# Fitting an antibody to a charged site on a Microvirga DUF6894 protein

The site on this DUF6894 domain-containing protein from Microvirga posed a problem of mixed chemistry. Acidic and basic side chains surrounded a few hydrophobic ones, so an antibody had to cover the nonpolar surface while satisfying the polar groups beside it.

Target sequence: MPRYFFDTHDGTRFTRDDKGKELKDLEAAKAEAKKALPDIVKDEVSDGDRRAFVVIVKDEAVRPILRVTLSLNVETLSQGSTEAAR

Starting antibody Fv: VH: QVQLVQSGAEVKKPGASVKVSCETSGYSSRRYLISWVRQAPGHGLEWMGWILPYFDTTNYAQKLQGRVTMTTDTSTSTAYMELRSLRSDDTAVYYCARGKFFSQPLAYWGQGTLVTVSS VL: DIQMTQSPSSVSASVGDRVTITCRASQGISNYLAWFQHKPGKAPKLLIYAASSLQSGVPSRFSGSGSGTDFTLTISSLQPEDFATYYCQQYFSNSWTFGQGTRLEIK

Modelled complex:
């Protein structure tokens, strides 16, 4: 089975996956990234109003092939803005 | 509330190996990095490497490549650092530390383990 | 590896003084910079992370600033318990590095 690598970052700080996982194909690698990212950031995603976390999936040649992003954005809506913008 | 408790002091001869343990309190959280840092007498802090328990991913300081192994046992919430082929300049206090995956990598520290290498 | 250079190597100061310690990275590290206090016989203590964020339980007389390559730790009014060695540390790359340390001595 092909081996895929799952690097993570929060915009600038990067963690490289040198071990990787053997997975059936690209669709399995995408499914793995979609499952892993929320689990990894569970305790951090709510720390602040603008958080973005990224997994980069790489193939056996260490080439990036997918980017998966999870973000949280909180916007305070002013009373005047809410009333006017309707 | 996070406590890291390390194994006791050790005295070793050159050429031997040492394995230092670091137990965290409560349930293991595999989301956090565990890092190992040492300080030799008269020297500053030296980063040795880290392990991400979730993927068992490791990264070691270049000067220690081939001599160091970092592992975890999630059933006991314990991280291990093994240093092989010990030399006298490996005499140091060895610390484990942990933090959140991205934001606070070295927030909580163990008490330190003195390893003395002498003939 | 990213090299971290601290200045000064040591400083003597009196209680109540303002003390500034600097740290320079050999390449850009954004704000992935931490400051630690280390006293003999104790574990290092995190003071500042993300260049300027004060760790919980750390007195407000400690502050950090900077981004990119140049960073500063400031103690606004030195206290007797602040005698220690201070280290900066980058956690931008996979291979982390500490500065060589700054020893702070109270006159």

Numbering runs sequentially along each chain. Antibody residues are labelled heavy or light, and all others belong to the target. The structures and binding effects here were all calculated, and only experiments could confirm them.

At the start, the heavy-chain loops reached the helix bearing Asp39 and Ile40, the strand at Thr8 and the acidic loop around Glu44. The light chain met Thr12 and Arg13. Each candidate was compared with the parent sequence, the best design up to that point.

## 1. Light F92L

Computed binding went up with light F92L. In CDR-L3, light Phe92 had only grazed Arg13 and Phe14, whereas light Leu92 made a backbone hydrogen bond to Arg13. The smaller side chain may have let the main chain settle closer. This candidate became the parent sequence.

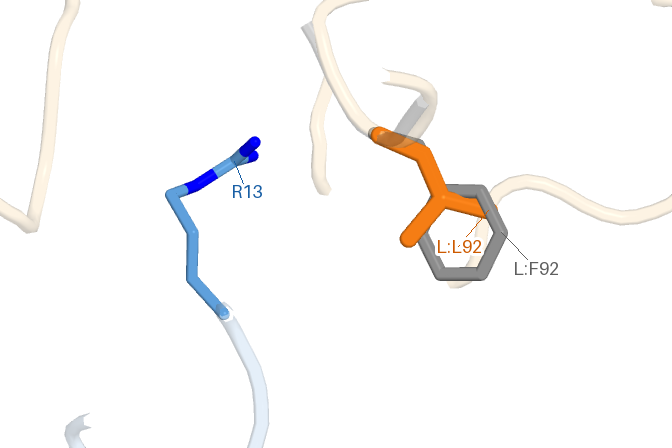
Light F92L near Arg13, with the old binder overlaid on the new pose, the old side chain gray, the new one orange and target residues blue. Here and below, any dashes link polar atoms that lie close in one sampled model; only those that persist from model to model count as bonds in the text.

## 2. Heavy F102M

Heavy F102M was expected to hurt badly. In CDR-H3, heavy Phe102 had packed against Thr8, His9, Asp10, Ile40, Val41, Glu44 and Phe53. The mutant could not be placed reliably, suggesting that a flexible hydrophobic chain was a poor substitute for a flat ring.

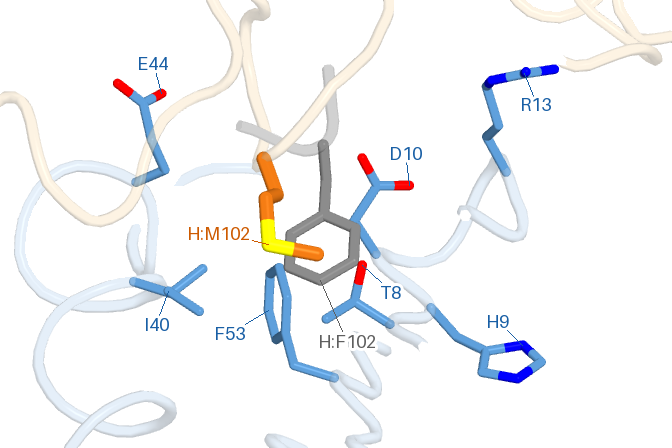
Heavy F102M among Thr8, Ile40, Glu44 and Phe53.

## 3. Light Y32W and L92Y

With light Y32W and L92Y, the antibody was much less likely to bind, by the model. Light Trp32 in CDR-L1 preserved the hydrogen bond to Thr12 and the packing on Arg13, but light Tyr92 lost the backbone bond to Arg13. That loss may have mattered, though the mutations' effects could not be separated.

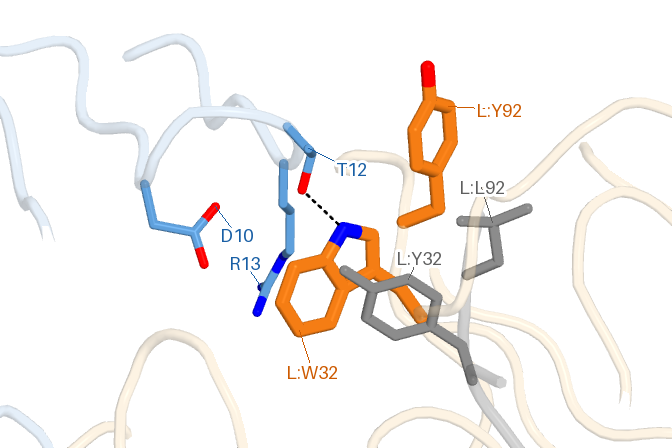
Light Y32W and L92Y near Asp10, Thr12 and Arg13.

## 4. Heavy F102W

Heavy F102W lowered computed binding. Tryptophan retained most of the packing but lost His9 and the backbone bond to Arg13, while heavy Lys100 lost its salt bridge to Asp47. The larger ring apparently fitted, at the cost of disturbing its neighbours.

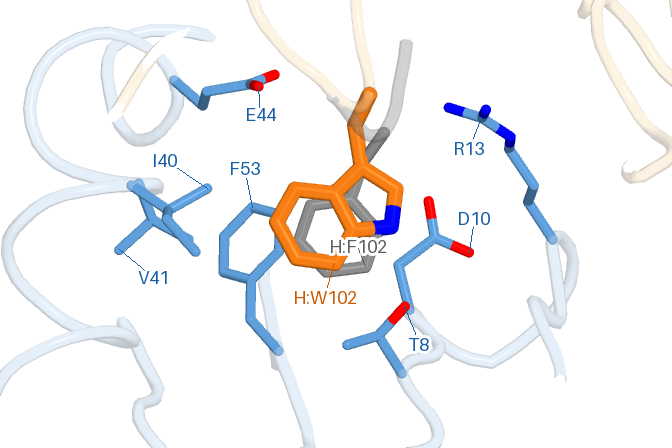
Heavy F102W among Thr8, Arg13, Ile40, Val41 and Phe53.

## 5. Heavy R30K and K100H

Together, heavy R30K and K100H were expected to hurt. Heavy position 30 in CDR-H1 lost its salt bridge to Glu32, and heavy position 100 in CDR-H3 lost its bridge to Asp47. Either broken charge pair could have contributed.

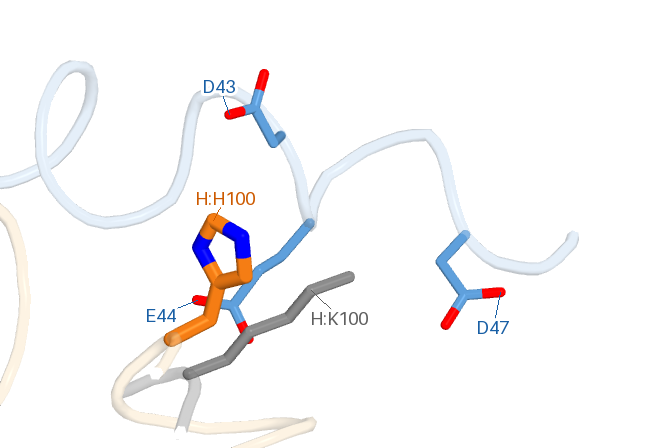
Heavy K100H beside Asp43, Glu44 and Asp47.

## 6. Light Y91F and L92Y

Computed binding fell steeply with light Y91F and L92Y. Both original residues had bonded to Arg13 through their backbones, and the double mutant yielded no dependable pose. Light L92Y had now appeared in two poor candidates, though never alone.

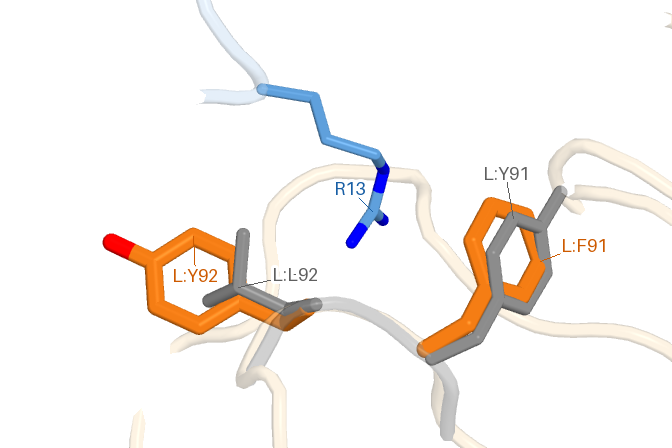
Light Y91F and L92Y near Arg13, overlaid on the earlier design's pose.

## 7. Heavy Y32L

Heavy Y32L made binding less likely, by the model. Heavy Tyr32 in CDR-H1 had hydrogen-bonded to Asp43, but leucine, lacking a polar group, kept no lasting contact. Heavy Arg31 also lost its bond to the Asp39 backbone, so the tyrosine may have helped position the loop.

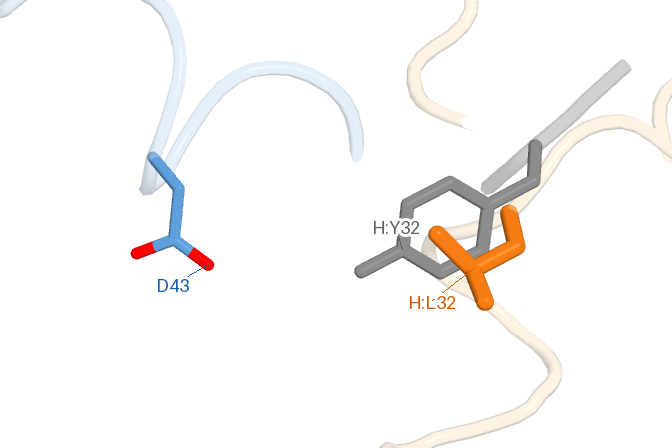
Heavy Y32L beside Asp43.

## 8. Heavy L52D and light Y91H

Combining heavy L52D with light Y91H was expected to hurt severely. Heavy Leu52 in CDR-H2 had packed on Thr15, and light Tyr91 had bonded to Arg13. No convincing pose emerged. Placing a charge at a packing position could have been costly, but the blame could not be divided.

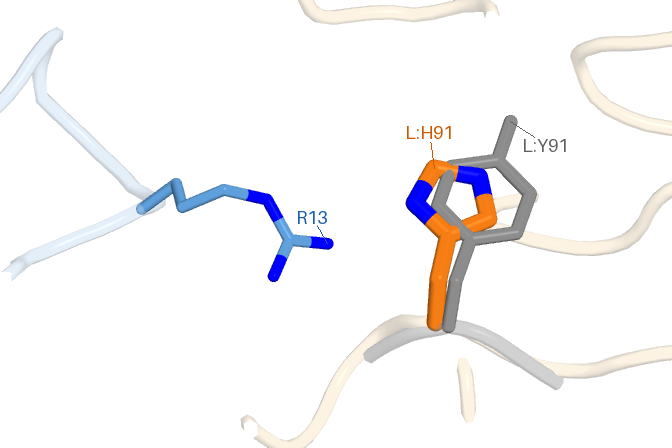
Light Y91H near Arg13, overlaid on the earlier design's pose.

## 9. Light S93T

Light S93T left computed binding essentially unchanged. Both serine and threonine merely brushed Arg13 from CDR-L3, so the extra methyl group probably had little to act on. The mutation was not kept.

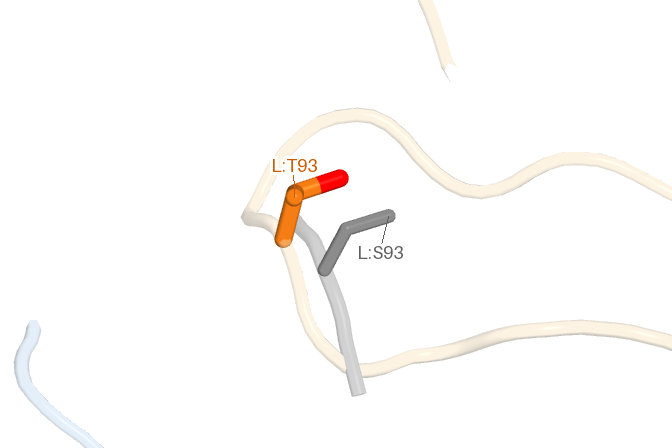
Light S93T, with no target residue close enough to draw.

## 10. Heavy Y54F

Heavy Y54F sent computed binding sharply down. Heavy Tyr54 in CDR-H2 had lain against Ala36, Asp39 and Ile40 and hydrogen-bonded to Asp39. Removing only its hydroxyl left the pose uncertain, which suggested that this bond helped anchor the ring on the helix.

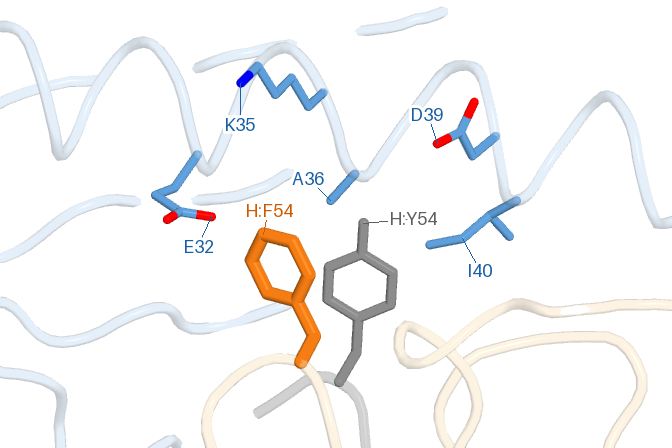
Heavy Y54F against Ala36, Asp39 and Ile40.

## 11. Heavy F101Y

The heavy F101Y candidate was more likely to bind, by the model. This CDR-H3 residue kept its packing on Thr8 and Ile40 and its backbone bond to Glu44, and gained a hydrogen bond to Thr8. The added hydroxyl had apparently found a partner without displacing the ring. The mutation joined light F92L in the parent sequence.

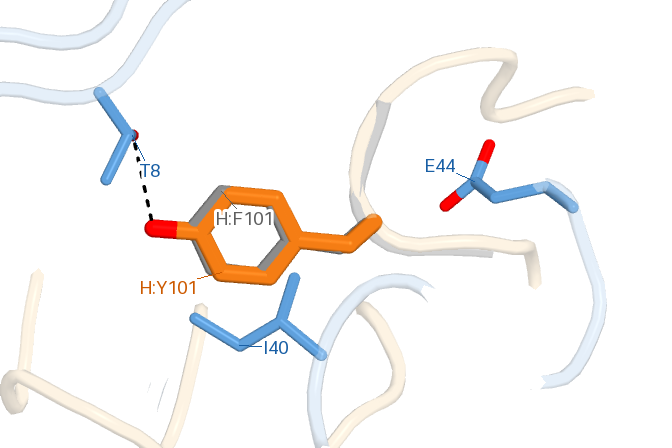
Heavy F101Y among Thr8, Ile40 and Glu44.

## 12. Heavy F102N

Computed binding dropped far with heavy F102N, and no trustworthy pose remained. A small polar amide presumably could not replace the ring against Ile40, Val41 and Phe53. Of the substitutes tried here, only aromatic tryptophan had preserved a clear pose.

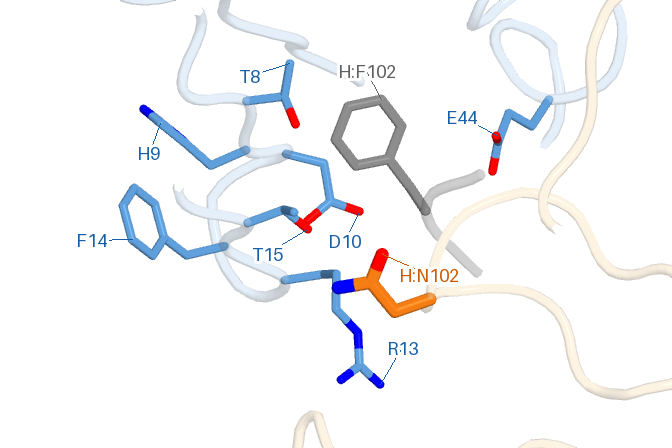
Heavy F102N near Thr8, His9, Asp10 and Glu44, overlaid on the earlier design's pose.

## 13. Heavy Y27F and Q104R

Heavy Y27F with Q104R was expected to help. Heavy position 27 in CDR-H1 had no persistent target contact before or after. In CDR-H3, heavy Arg104 still packed on Arg13 but exchanged glutamine's hydrogen bond to it for one to Thr15. The new bond may have offset the closeness of two positive charges, though neither mutation was tested alone. Both entered the parent sequence.

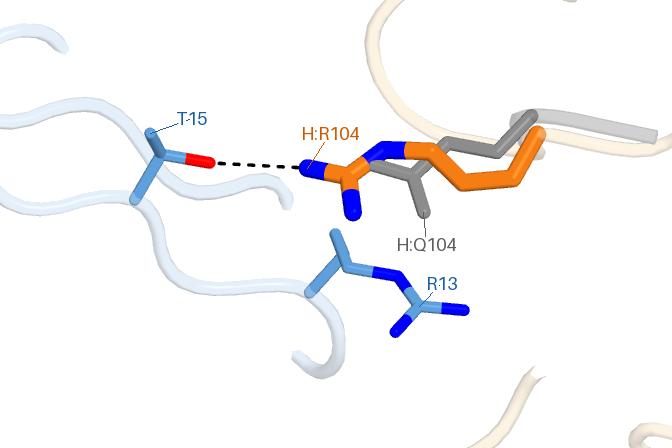
Heavy Q104R beside Arg13 and Thr15.

## 14. Light Y91H

On its own, light Y91H made binding far less likely, by the model. The backbone bond to Arg13 survived, while heavy Phe102 lost its packing on Arg13 and heavy Phe55 shifted from Thr8 to Ala36. These modest changes did not readily explain so large a decline.

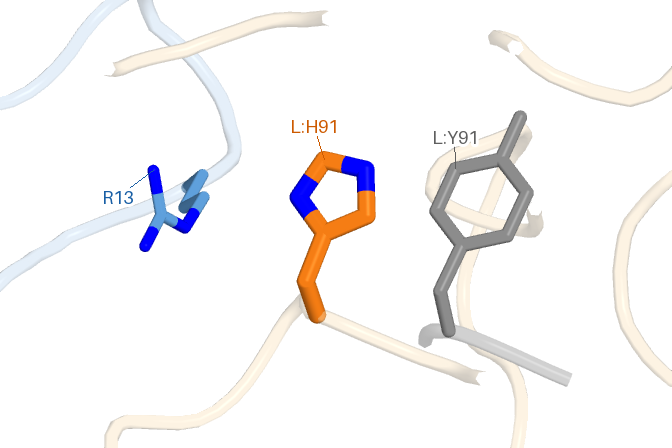
Light Y91H beside Arg13.

## 15. Heavy Y32K

Heavy Y32K was expected to hurt greatly. Lysine formed a salt bridge with Glu44 but gave up the hydrogen bond and packing at Asp43. As with leucine, heavy Arg31 lost its bond to the Asp39 backbone. A complementary charge seemingly could not replace the tyrosine's shape and reach.

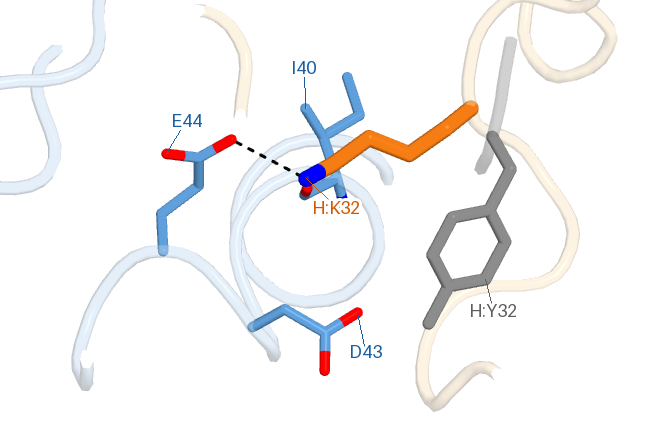
Heavy Y32K near Ile40, Asp43 and Glu44.

## 16. Heavy K100H

Computed binding went down with heavy K100H alone. Histidine kept the bond to the Asp43 backbone and the packing on Glu44, but again lost the Asp47 salt bridge. Shorter and mostly uncharged at neutral pH, it probably suited this acidic loop less well than lysine.

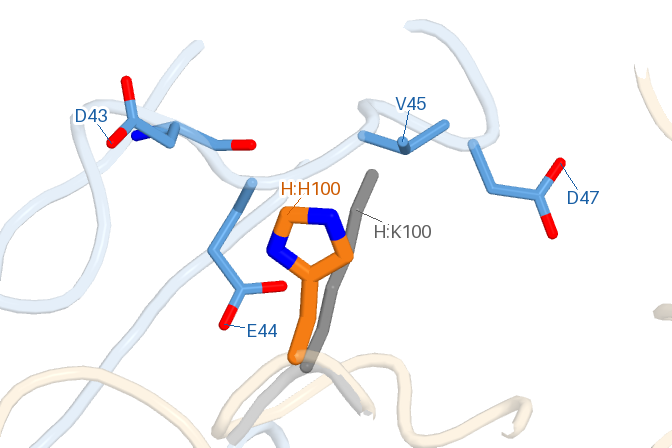
Heavy K100H beside Asp43, Glu44 and Asp47.

## What the target wanted from a binder

The best design was candidate 13, carrying light F92L and heavy Y27F, F101Y and Q104R. It was far more likely to bind than the starting antibody, by the model, and its interface was predicted with confidence.

Final sequence: VH: QVQLVQSGAEVKKPGASVKVSCETSGFSSRRYLISWVRQAPGHGLEWMGWILPYFDTTNYAQKLQGRVTMTTDTSTSTAYMELRSLRSDDTAVYYCARGKYFSRPLAYWGQGTLVTVSS VL: DIQMTQSPSSVSASVGDRVTITCRASQGISNYLAWFQHKPGKAPKLLIYAASSLQSGVPSRFSGSGSGTDFTLTISSLQPEDFATYYCQQYLSNSWTFGQGTRLEIK

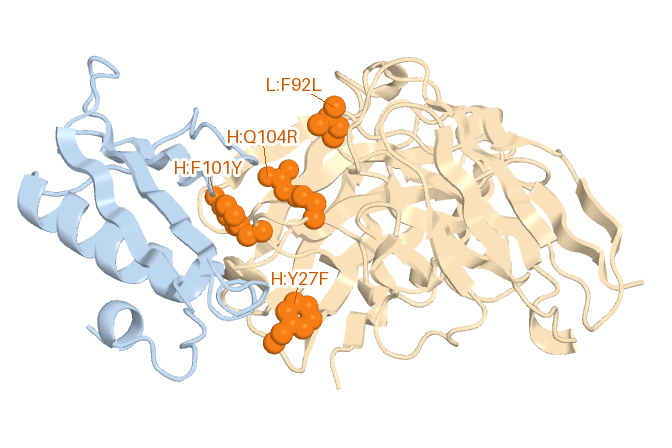
The final complex, with the target pale blue, the antibody pale orange and side chains differing from the start as orange spheres.

The predictions favored an aromatic core in CDR-H3, with phenylalanine at heavy 102 against Ile40, Val41 and Phe53, and tyrosine at heavy 101 bonding to Thr8. Around it, they favored tyrosines at heavy 54 and 32 for Asp39 and Asp43, and lysine at heavy 100 for Asp47. Heavy Arg30, Arg31 and Asp56 supplied further salt bridges to Glu32, Asp39 and Lys19.

At Arg13, the preferred arrangement was light Tyr91 and Leu92 bonding through their backbones, with heavy Arg104 alongside, though the arginine's own contribution remained uncertain.

The predictions argued against changing the ring at heavy 102, removing hydroxyls that had partners, or putting histidine at heavy 100 or light 91. Aromatic residues at light 92 also looked unfavorable, on less direct evidence. Even a new salt bridge did not make up for losing a well-placed tyrosine.